The target is molybdenum cofactor guanylyltransferase from Comamonadaceae, and the binder is a nanobody, numbered here sequentially from its first residue.

Target sequence: MAEFSQAPAASPANTLCVVLAGGQGQRMGGVDKGLQLYQNQALVAWSLARLRAQSWGVAQHIGISANRNLEKYAALGYPVWADVRPGYDGPLQGVMASLQHANSWPVPLHYVLLVPCDTPHLPLDLALRLSSALAATPARLAAARANARTHPLACLLSLHVMPELGRYLDSGQRKVQTWMEACGVQWVDFDTPAYAANAFDNLNNLADLAARPPP

Starting binder sequence: QVQLVESGGGLVQAGGSLRLSCAASGFTFSTSAMGWYRQAPGKEREFVAAILWSDGNTYYADSVKGRFTISRDNAKNTVYLQMNSLKPEDTAVYYCAVYQPGVVRGYLPKTYWGQGTQVTVSS

Predicted structure:
Amino acid sequence: MAEFSQAPAASPANTLCVVLAGGQGQRMGGVDKGLQLYQNQALVAWSLARLRAQSWGVAQHIGISANRNLEKYAALGYPVWADVRPGYDGPLQGVMASLQHANSWPVPLHYVLLVPCDTPHLPLDLALRLSSALAATPARLAAARANARTHPLACLLSLHVMPELGRYLDSGQRKVQTWMEACGVQWVDFDTPAYAANAFDNLNNLADLAARPPP
Amino acid sequence: QVQLVESGGGLVQAGGSLRLSCAASGFTFSTSAMGWYRQAPGKEREFVAAILWSDGNTYYADSVKGRFTISRDNAKNTVYLQMNSLKPEDTAVYYCAVYQPGVVRGYLPKTYWGQGTQVTVSS
Repeated sequence: MAEFSQAPAASPANTLCVVLAGGQGQRMGGVDKGLQLYQNQALVAWSLARLRAQSWGVAQHIGISANRNLEKYAALGYPVWADVRPGYDGPLQGVMASLQHANSWPVPLHYVLLVPCDTPHLPLDLALRLSSALAATPARLAAARANARTHPLACLLSLHVMPELGRYLDSGQRKVQTWMEACGVQWVDFDTPAYAANAFDNLNNLADLAARPPP
Repeated sequence: QVQLVESGGGLVQAGGSLRLSCAASGFTFSTSAMGWYRQAPGKEREFVAAILWSDGNTYYADSVKGRFTISRDNAKNTVYLQMNSLKPEDTAVYYCAVYQPGVVRGYLPKTYWGQGTQVTVSS
């Protein structure tokens, strides 16, 4: 019990904040979803703005996980990394790459905060709520749930989960929620009416983007 | 290959100053972060200072804030640590470190270390 109580709470100073932009975009005809426009800005830019506006403080360490268009993502001014293993092998490859970058970061870090690139309305207290959940329990990871639907890629991970994720991936498994539940994830509820019904909406197809004219 | 060459260490009296340099080659300097760590005898290597990416954000351990300043010269591929108001507890081997993110698919993130330069602060 003493070991987990000695870790500092997650904060902007000790957390790498990552936008996950490495998906294949299969439901969008293979397009790079993070670069698709929503209200005249790339989806990834919305997610970056939400990370920078989090109520726990201004994000100090930001990166982008992406497997295509790396130069375009890098032009946003943040470090960019691809999955280590060749080919797309599920979202946990980007999660692992992000943990590996945090573990090698030039400033000592203890956590990674992950958000999807296609969820432009994420709550501004997401980081604070997830950090508080980790401080209040022995859990090493916390993730968002909204109205009984899980959003496992909106999550805060202690770097201590890295060996377990490595074994999970080495065994050939790739289901995100299965891994998180095996690690004892703390689900944190962001339910209506306290949170907007669209807070965790994603923009997964071209029809959604075409139906939302710019402001 | 990444090569890091530290210089500027030595013996100095308490209250004095030293400037460490780390000349770096073999990587894209503007997309890398660089820093300094130190290791005193019998202790684990500890973070001292870092300067991140092209925007130059800097970070310091609490024990050196206000006394040490990290900077870089992109034209010379060199990072500096200006150490002022030195104390005997600053005595350590100082290591330059380069963090190179794996932007190319198939590369792991890696931290490269220099050989270290001794700093000794006498009372």

No laboratory affinity measurements support the outcomes below: structures and outcomes alike are computed.

### Round 1: Trp53Leu and Tyr99Leu

Two aromatic residues of the binder become leucine. Trp53, in CDR2, packs against the target's Pro79 and Trp105. Tyr99, in CDR3, hydrogen-bonds to the target's His101 and lies against Ser104, Trp105 and Pro106.

What this pair does, basically, is reduce predicted binding by a wide margin. The starting design remains the best design so far. The model finds no dependable placement for the variant, so no new contacts can be read. Leucine is greasy but has no aromatic ring, and losing two rings at once probably weakens the grip on this proline- and tryptophan-rich surface. The round cannot say which loss matters more.

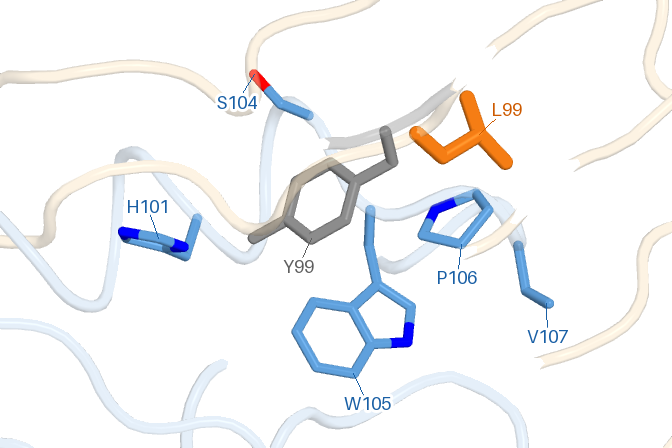
Tyr99Leu near target residues His101, Ser104, Trp105, Pro106 and Val107, laid onto the earlier design's pose, with the old side chain gray, the new one orange and the target blue. These views use one predicted model apiece and draw its polar contacts as dashes; the description keeps to bonds found in a majority of the models.

### Round 2: Tyr99Phe

Position 99 is now tested alone. Phenylalanine keeps tyrosine's ring but drops its hydroxyl group, and with it the means to hydrogen-bond to His101.

The Tyr99Phe variant is predicted to leave this binder better able to bind the target, and the substitution is carried forward. Phe99 still packs on Ser104, Trp105 and Pro106. Nearby in CDR3, Pro101 now packs on Trp81, while the backbone of Gly102 hydrogen-bonds to Ala82 and His101. Some contacts go: Ala33 and Ala50 leave Pro106, and Thr111 gives up its hydrogen bond to the backbone of Ser104. A likely reason for the gain is that a purely hydrophobic ring suits this surface better than one carrying a polar group that must be satisfied.

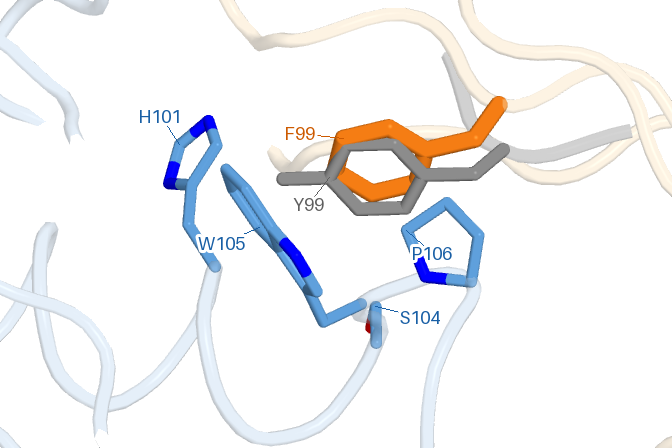
Tyr99Phe beside target residues His101, Ser104, Trp105 and Pro106.

### Round 3: Phe99Leu

The new Phe99, packed on Ser104, Trp105 and Pro106, is replaced by leucine, with nothing else altered.

Should the binder carry Phe99Leu, its affinity for the target is predicted to fall sharply. The best design so far keeps Phe99. No reliable pose emerges for the variant. Since leucine is also hydrophobic, greasiness alone seems not to be enough here; the flat aromatic ring appears to matter.

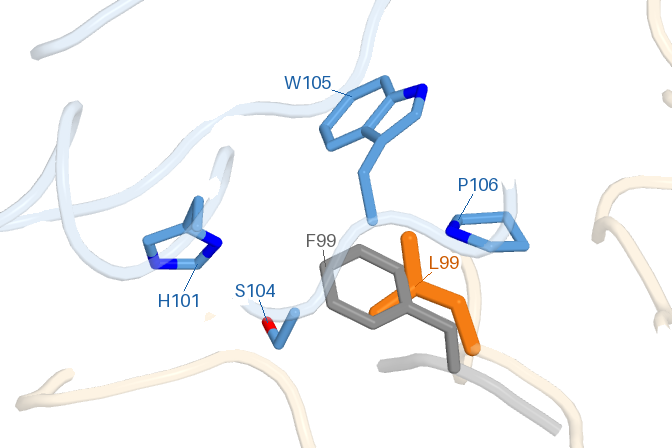
Phe99Leu beside target residues His101, Ser104, Trp105 and Pro106.

### Round 4: Val103Ile

Val103, in CDR3, makes only slight contact with the target's Leu70, Val80 and Ala82. Isoleucine is the same kind of side chain with one more carbon.

Predicted affinity for the target after Val103Ile: reduced, though not drastically. Valine stays. Ile103 adds a faint touch on Trp81, while Pro101 loses its packing on that same residue. These small shifts do not clearly explain the result.

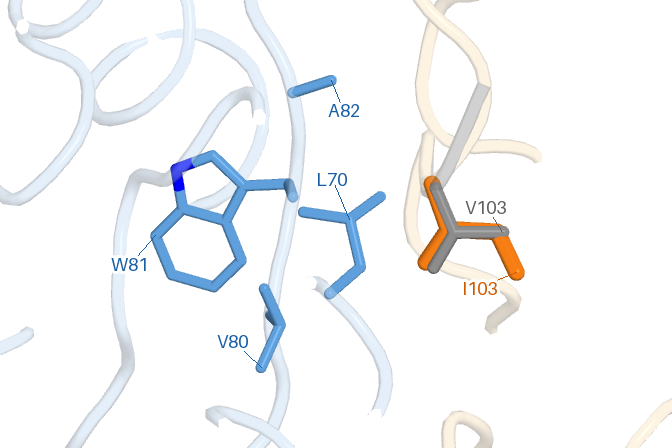
Val103Ile near target residues Leu70, Val80, Trp81 and Ala82.

### Round 5: Trp53Phe, Pro101Ala and Pro109Leu

Three substitutions arrive together. Trp53 packs on Pro79 and Trp105, Pro101 on Trp81, and Pro109 on Gln100, His101 and Ser104. The first gives a smaller ring, and the other two remove prolines from CDR3.

What the trio does, basically, is reduce predicted binding, and by a large amount. None of it is kept. The complex is not modelled with confidence, so the new side chains have no contacts to compare. Replacing prolines may make the loop more flexible, but the three effects cannot be separated.

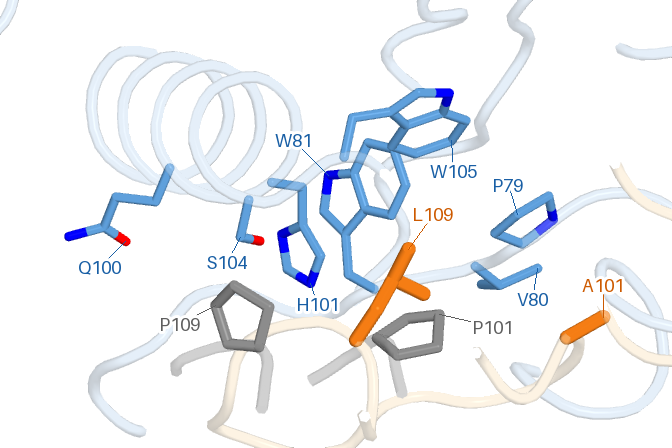
Pro109Leu and Pro101Ala near target residues Pro79, Val80, Trp81, Gln100, His101, Ser104 and Trp105.

### Round 6: Thr31Leu and Leu108Ile

Thr31, in CDR1, has no lasting contact with the target. Leu108, in CDR3, packs on Val84. One substitution turns a polar residue greasy; the other only rearranges a hydrophobic side chain.

This double variant is predicted to leave the binder far less able to bind the target. Thr31 and Leu108 therefore remain. The model offers no trustworthy arrangement, and the earlier contacts give little reason to expect so large a drop. Blame cannot be divided between the two.

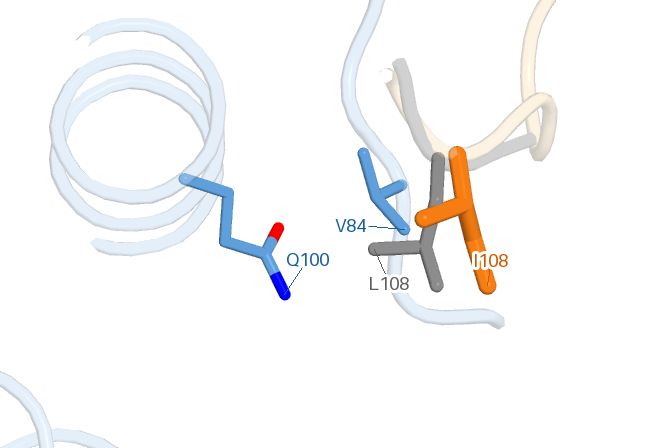
Leu108Ile near target residues Val84 and Gln100.

### Round 7: Trp53Tyr and Phe99His

Both replacements keep an aromatic ring but make it more polar. Trp53 starts from packing on Pro79 and Trp105, Phe99 from packing on Ser104, Trp105 and Pro106.

Should the binder carry both, its affinity for the target is predicted to fall steeply. The best design so far is unchanged. Again no pose can be trusted. Histidine's ring is smaller and more polar than phenylalanine's, which may suit the greasy patch poorly, although the change at Trp53 could be equally to blame.

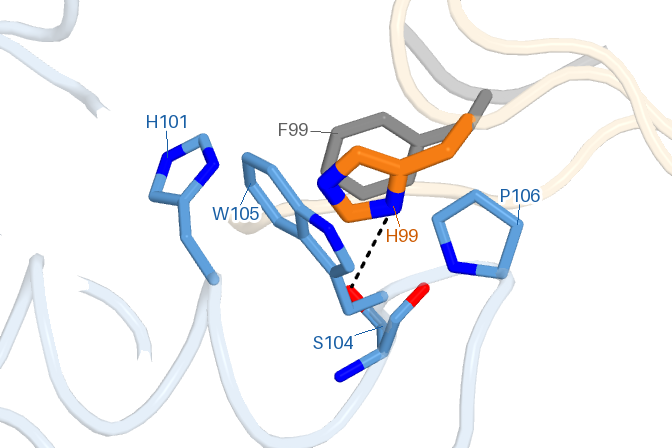
Phe99His beside target residues His101, Ser104, Trp105 and Pro106.

### Round 8: Tyr59Met and Gly102Leu

Tyr59, in CDR2, packs on Gln60, His61 and Val107, and its side chain hydrogen-bonds to the backbone of Gln60. Gly102, in CDR3, uses its own backbone to hydrogen-bond to Ala82 and His101. Methionine and leucine take their places.

Predicted affinity for the target after the two changes: greatly reduced. Both original residues stay. No firm placement is found. Methionine cannot supply tyrosine's ring or hydroxyl, and leucine puts bulk where glycine has none; either could be harmful.

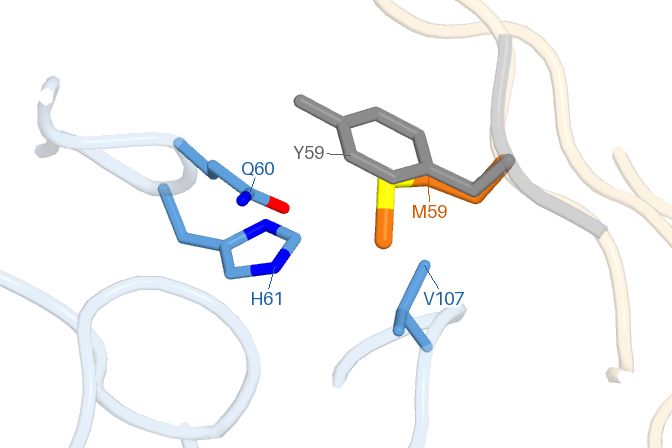
Tyr59Met near target residues Gln60, His61 and Val107, laid onto the earlier design's pose.

### Round 9: Phe99Tyr and Gly102Ala

Tyrosine returns to position 99, where phenylalanine packs on Ser104, Trp105 and Pro106. Gly102, whose backbone bonds to Ala82 and His101, gains a single methyl group as alanine.

What this combination does, basically, is reduce predicted binding by a wide margin, so neither change is adopted. This time the contacts can be read. Tyr99 keeps the same packing but does not recover the hydrogen bond to His101. Ala102 holds its backbone bond to His101 and loses the one to Ala82. Arg105 swaps a salt bridge with Asp83 for packing on Asn67, and Pro101 leaves Trp81. Losing the charge pairing may contribute to the fall.

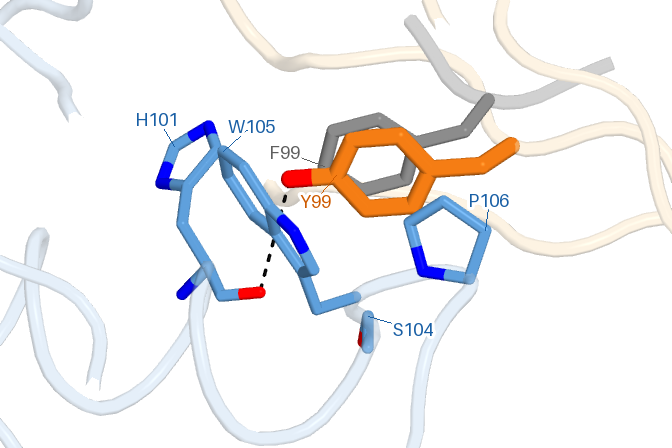
Phe99Tyr beside target residues His101, Ser104, Trp105 and Pro106.

### Round 10: Phe99Tyr and Tyr107Leu

Tyrosine is tried again at position 99, now with leucine at position 107. Tyr107, in CDR3, only grazes Val84.

The paired variant is predicted to leave this binder far less able to bind the target, and Phe99 and Tyr107 are retained. The binder shifts on the surface. Tyr99 does regain its hydrogen bond to His101 and keeps its packing, and Leu107 touches Val84 as lightly as before. Yet Gly102 loses both backbone bonds and Pro101 leaves Trp81. The recovered bond apparently does not make up for the rest.

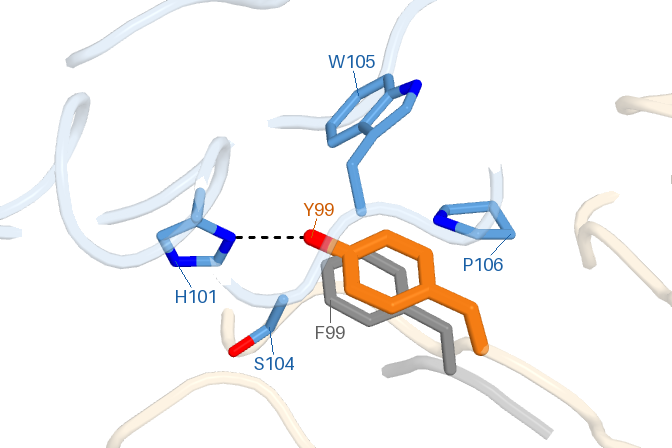
Phe99Tyr beside target residues His101, Ser104, Trp105 and Pro106.

### Round 11: Leu52Phe and Leu108Pro

Leu52, in CDR2, packs on Pro106, and Leu108, in CDR3, on Val84. The first becomes aromatic, the second a rigid proline.

Should the binder carry this pair, its affinity for the target is predicted to rise. Both substitutions join the best design so far. Phe52 covers Trp105 as well as Pro106, and Pro108 still packs on Val84. Ser54 gains a hydrogen bond to the backbone of Gly77, while Trp53 lets go of Pro79 and Trp105, and Pro101 of Trp81. The broader aromatic contact from Phe52 is a plausible help, but the share due to each change is unknown.

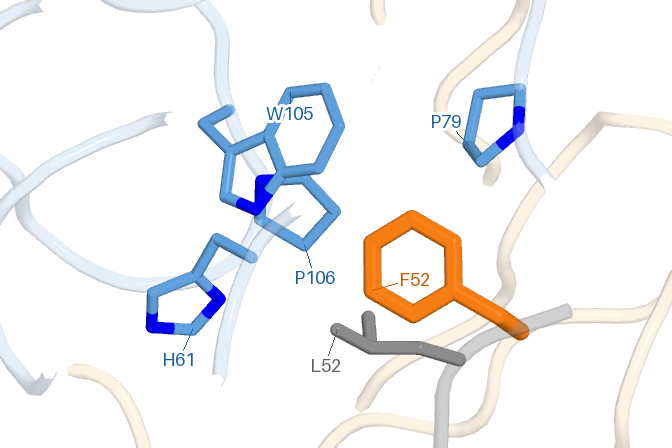
Leu52Phe near target residues His61, Pro79, Trp105 and Pro106.

### Round 12: Tyr59Leu

Tyr59 is tested by itself. It packs on His61 and Val107, and its side chain hydrogen-bonds to the backbone of Gln60.

Predicted affinity for the target after Tyr59Leu: severely reduced. Tyrosine stays. The modelled complex is too uncertain to show what Leu59 touches. Leucine can offer hydrophobic contact but neither a ring nor a hydrogen bond, which probably leaves this edge of the interface poorly held.

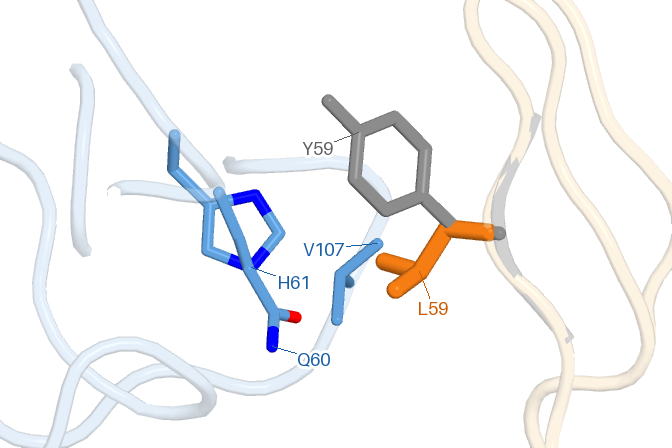
Tyr59Leu near target residues Gln60, His61 and Val107, laid onto the earlier design's pose.

### Round 13: Ser54Ile and Val103Ile

Ser54, in CDR2, hydrogen-bonds to the backbone of Gly77, and Val103 lightly touches Ala82. Both become isoleucine.

What the two do together, basically, is reduce predicted binding heavily, and both are dropped. The pose moves. Ile103 now packs on Leu70, Glu71 and Ala74, while Ile54 merely brushes Gly77 and Tyr78, without the old hydrogen bond. Phe99 also loses contact with Ser104. More contact at position 103 evidently does not guarantee a better design.

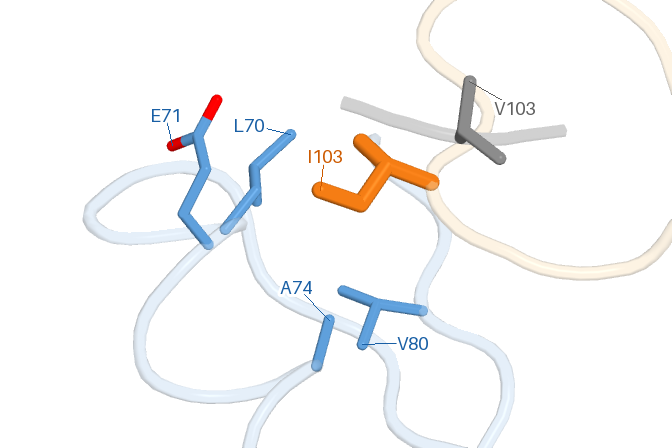
Val103Ile near target residues Leu70, Glu71, Ala74 and Val80, with the old binder laid onto the new pose.

### Round 14: Phe29Leu and Phe99Val

Phe29, in CDR1, has no steady contact with the target. Phe99 packs on Ser104, Trp105 and Pro106. Both lose their rings.

This variant is predicted to leave the binder much less able to bind the target, and both phenylalanines are kept. No pose is reliable enough to interpret. Valine is small and lacks a ring, so it likely fills the site of Phe99 poorly, though Phe29Leu may share the blame.

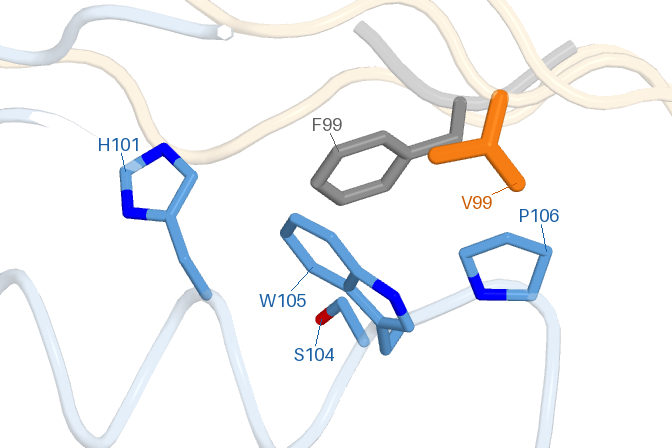
Phe99Val beside target residues His101, Ser104, Trp105 and Pro106.

### Round 15: Tyr59Met

Methionine returns at position 59, this time alone. Tyr59 still packs on His61 and Val107 and bonds to the backbone of Gln60.

Should the binder carry Tyr59Met, its affinity for the target is predicted to drop sharply. Tyr59 remains in place. The model again cannot settle the complex. Methionine's long, flexible chain seems no substitute for tyrosine's polar-tipped ring.

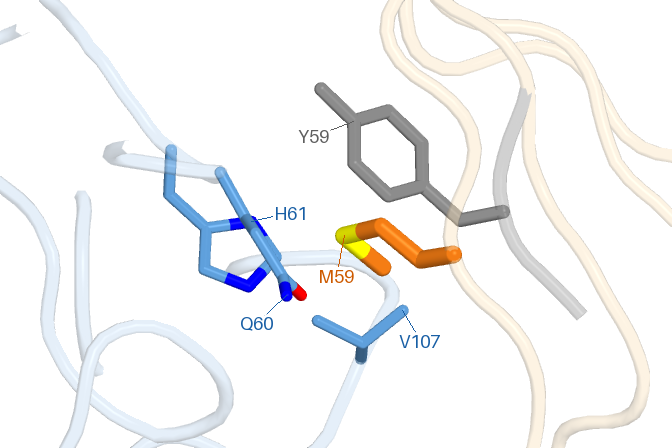
Tyr59Met near target residues Gln60, His61 and Val107.

### Round 16: Ser54Ile and Val104Gln

Ser54Ile reappears, now with a change in CDR3. Ser54 bonds to the backbone of Gly77; Val104 barely meets Ala82.

Predicted affinity for the target after these two substitutions: improved. Both are carried forward. Ile54 packs on Gly77 and Tyr78 in place of the hydrogen bond, and Gln104 lightly touches Ala82 and Asp83. Hydrophobic packing may repay the lost bond at position 54, but the gain belongs to the pair.

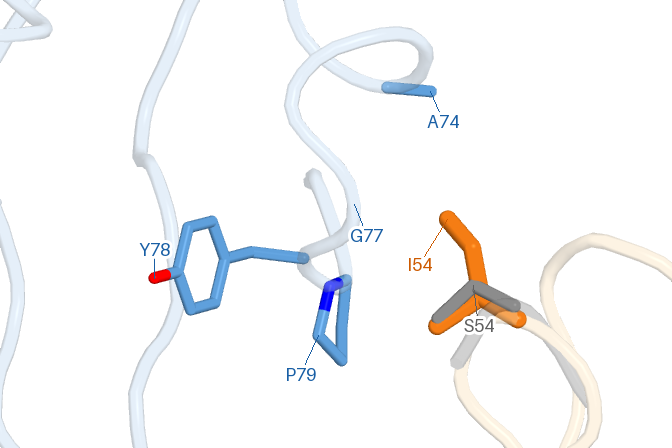
Ser54Ile near target residues Ala74, Gly77, Tyr78 and Pro79.

### Round 17: Ser32Lys, Gln100Pro and Tyr107Gly

Ser32, in CDR1, and Gln100, in CDR3, have no steady target contact, and Tyr107 only skims Asp83 and Val84. They become lysine, proline and glycine.

What this trio does, basically, is boost predicted binding, and all three changes are kept. The pose shifts. Pro100 packs on Ser104, Gly107 forms a backbone-to-backbone hydrogen bond with Val84, and Gly102 forms one with Val80. Lys32 still touches nothing steadily. Ala50 gains Pro106 and Trp53 regains Pro79, while Phe99 leaves Ser104. Glycine's lack of a side chain may help the loop approach Val84, but no single change can claim the gain.

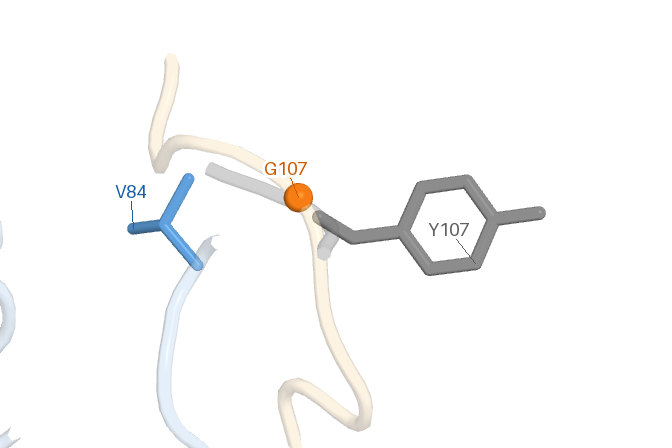
Tyr107Gly near target residue Val84.

### Round 18: Tyr59Asp and Phe99Tyr

Tyr59 packs on His61 and Val107, and Phe99 on Trp105 and Pro106. Aspartate and tyrosine replace them.

The double variant is predicted to leave this binder far less able to bind the target, and it is set aside. No dependable pose results. Aspartate brings a negative charge and no ring to a spot that has favored an aromatic residue, a likely problem, although Phe99Tyr changes at the same time.

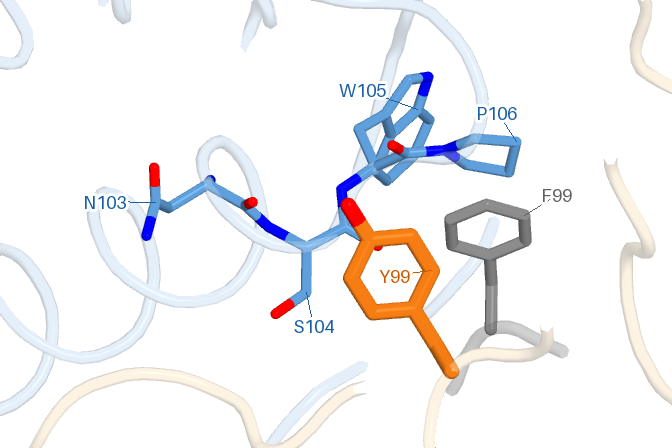
Phe99Tyr near target residues Asn103, Ser104, Trp105 and Pro106, laid onto the earlier design's pose.

### What this target wants from a binder

The overall best is the design from Round 17, predicted to bind far better than the starting design. It carries Ser32Lys, Leu52Phe, Ser54Ile, Tyr99Phe, Gln100Pro, Val104Gln, Tyr107Gly and Leu108Pro.

Final binder sequence: QVQLVESGGGLVQAGGSLRLSCAASGFTFSTKAMGWYRQAPGKEREFVAAIFWIDGNTYYADSVKGRFTISRDNAKNTVYLQMNSLKPEDTAVYYCAVFPPGVQRGGPPKTYWGQGTQVTVSS

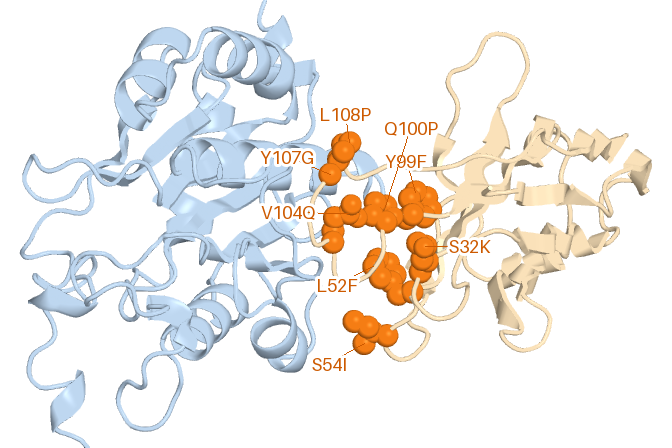
The whole final complex, with the target pale blue, the binder pale orange and the side chains that differ from the start shown as orange spheres.

The predictions favor aromatic residues against the target's Trp105 and Pro106. At position 99, phenylalanine is the clearest choice: it beats tyrosine in a direct test, and leucine alone fails badly. Histidine and valine also fail, though only in company. Phenylalanine at position 52 covers the same patch and looks useful, but was tested only with Leu108Pro.

Position 59 calls for tyrosine, which packs on His61 and Val107. Leucine and methionine each fail alone, and aspartate fails in a pair. Trp53 is best left alone: leucine, phenylalanine and tyrosine all appear in losing combinations, though none was tested singly.

Along CDR3, the favored design pairs its backbone with Val80, Ala82 and Val84, through positions 102, 104 and 107. Glycine at 102 is the cautious choice, since both alanine and leucine there accompany large losses. Glycine at 107 and prolines at 100 and 108 belong to winning combinations, and Pro109 is worth keeping, with less certainty. At position 103, valine is preferred to the slightly larger isoleucine. Arg105 forms a salt bridge with Glu71 in the final model, so a positive charge there is sensible, though it was never varied.

What to avoid is trading aromatic rings for flexible or small side chains at positions 59 and 99, and judging a change by its number of contacts alone.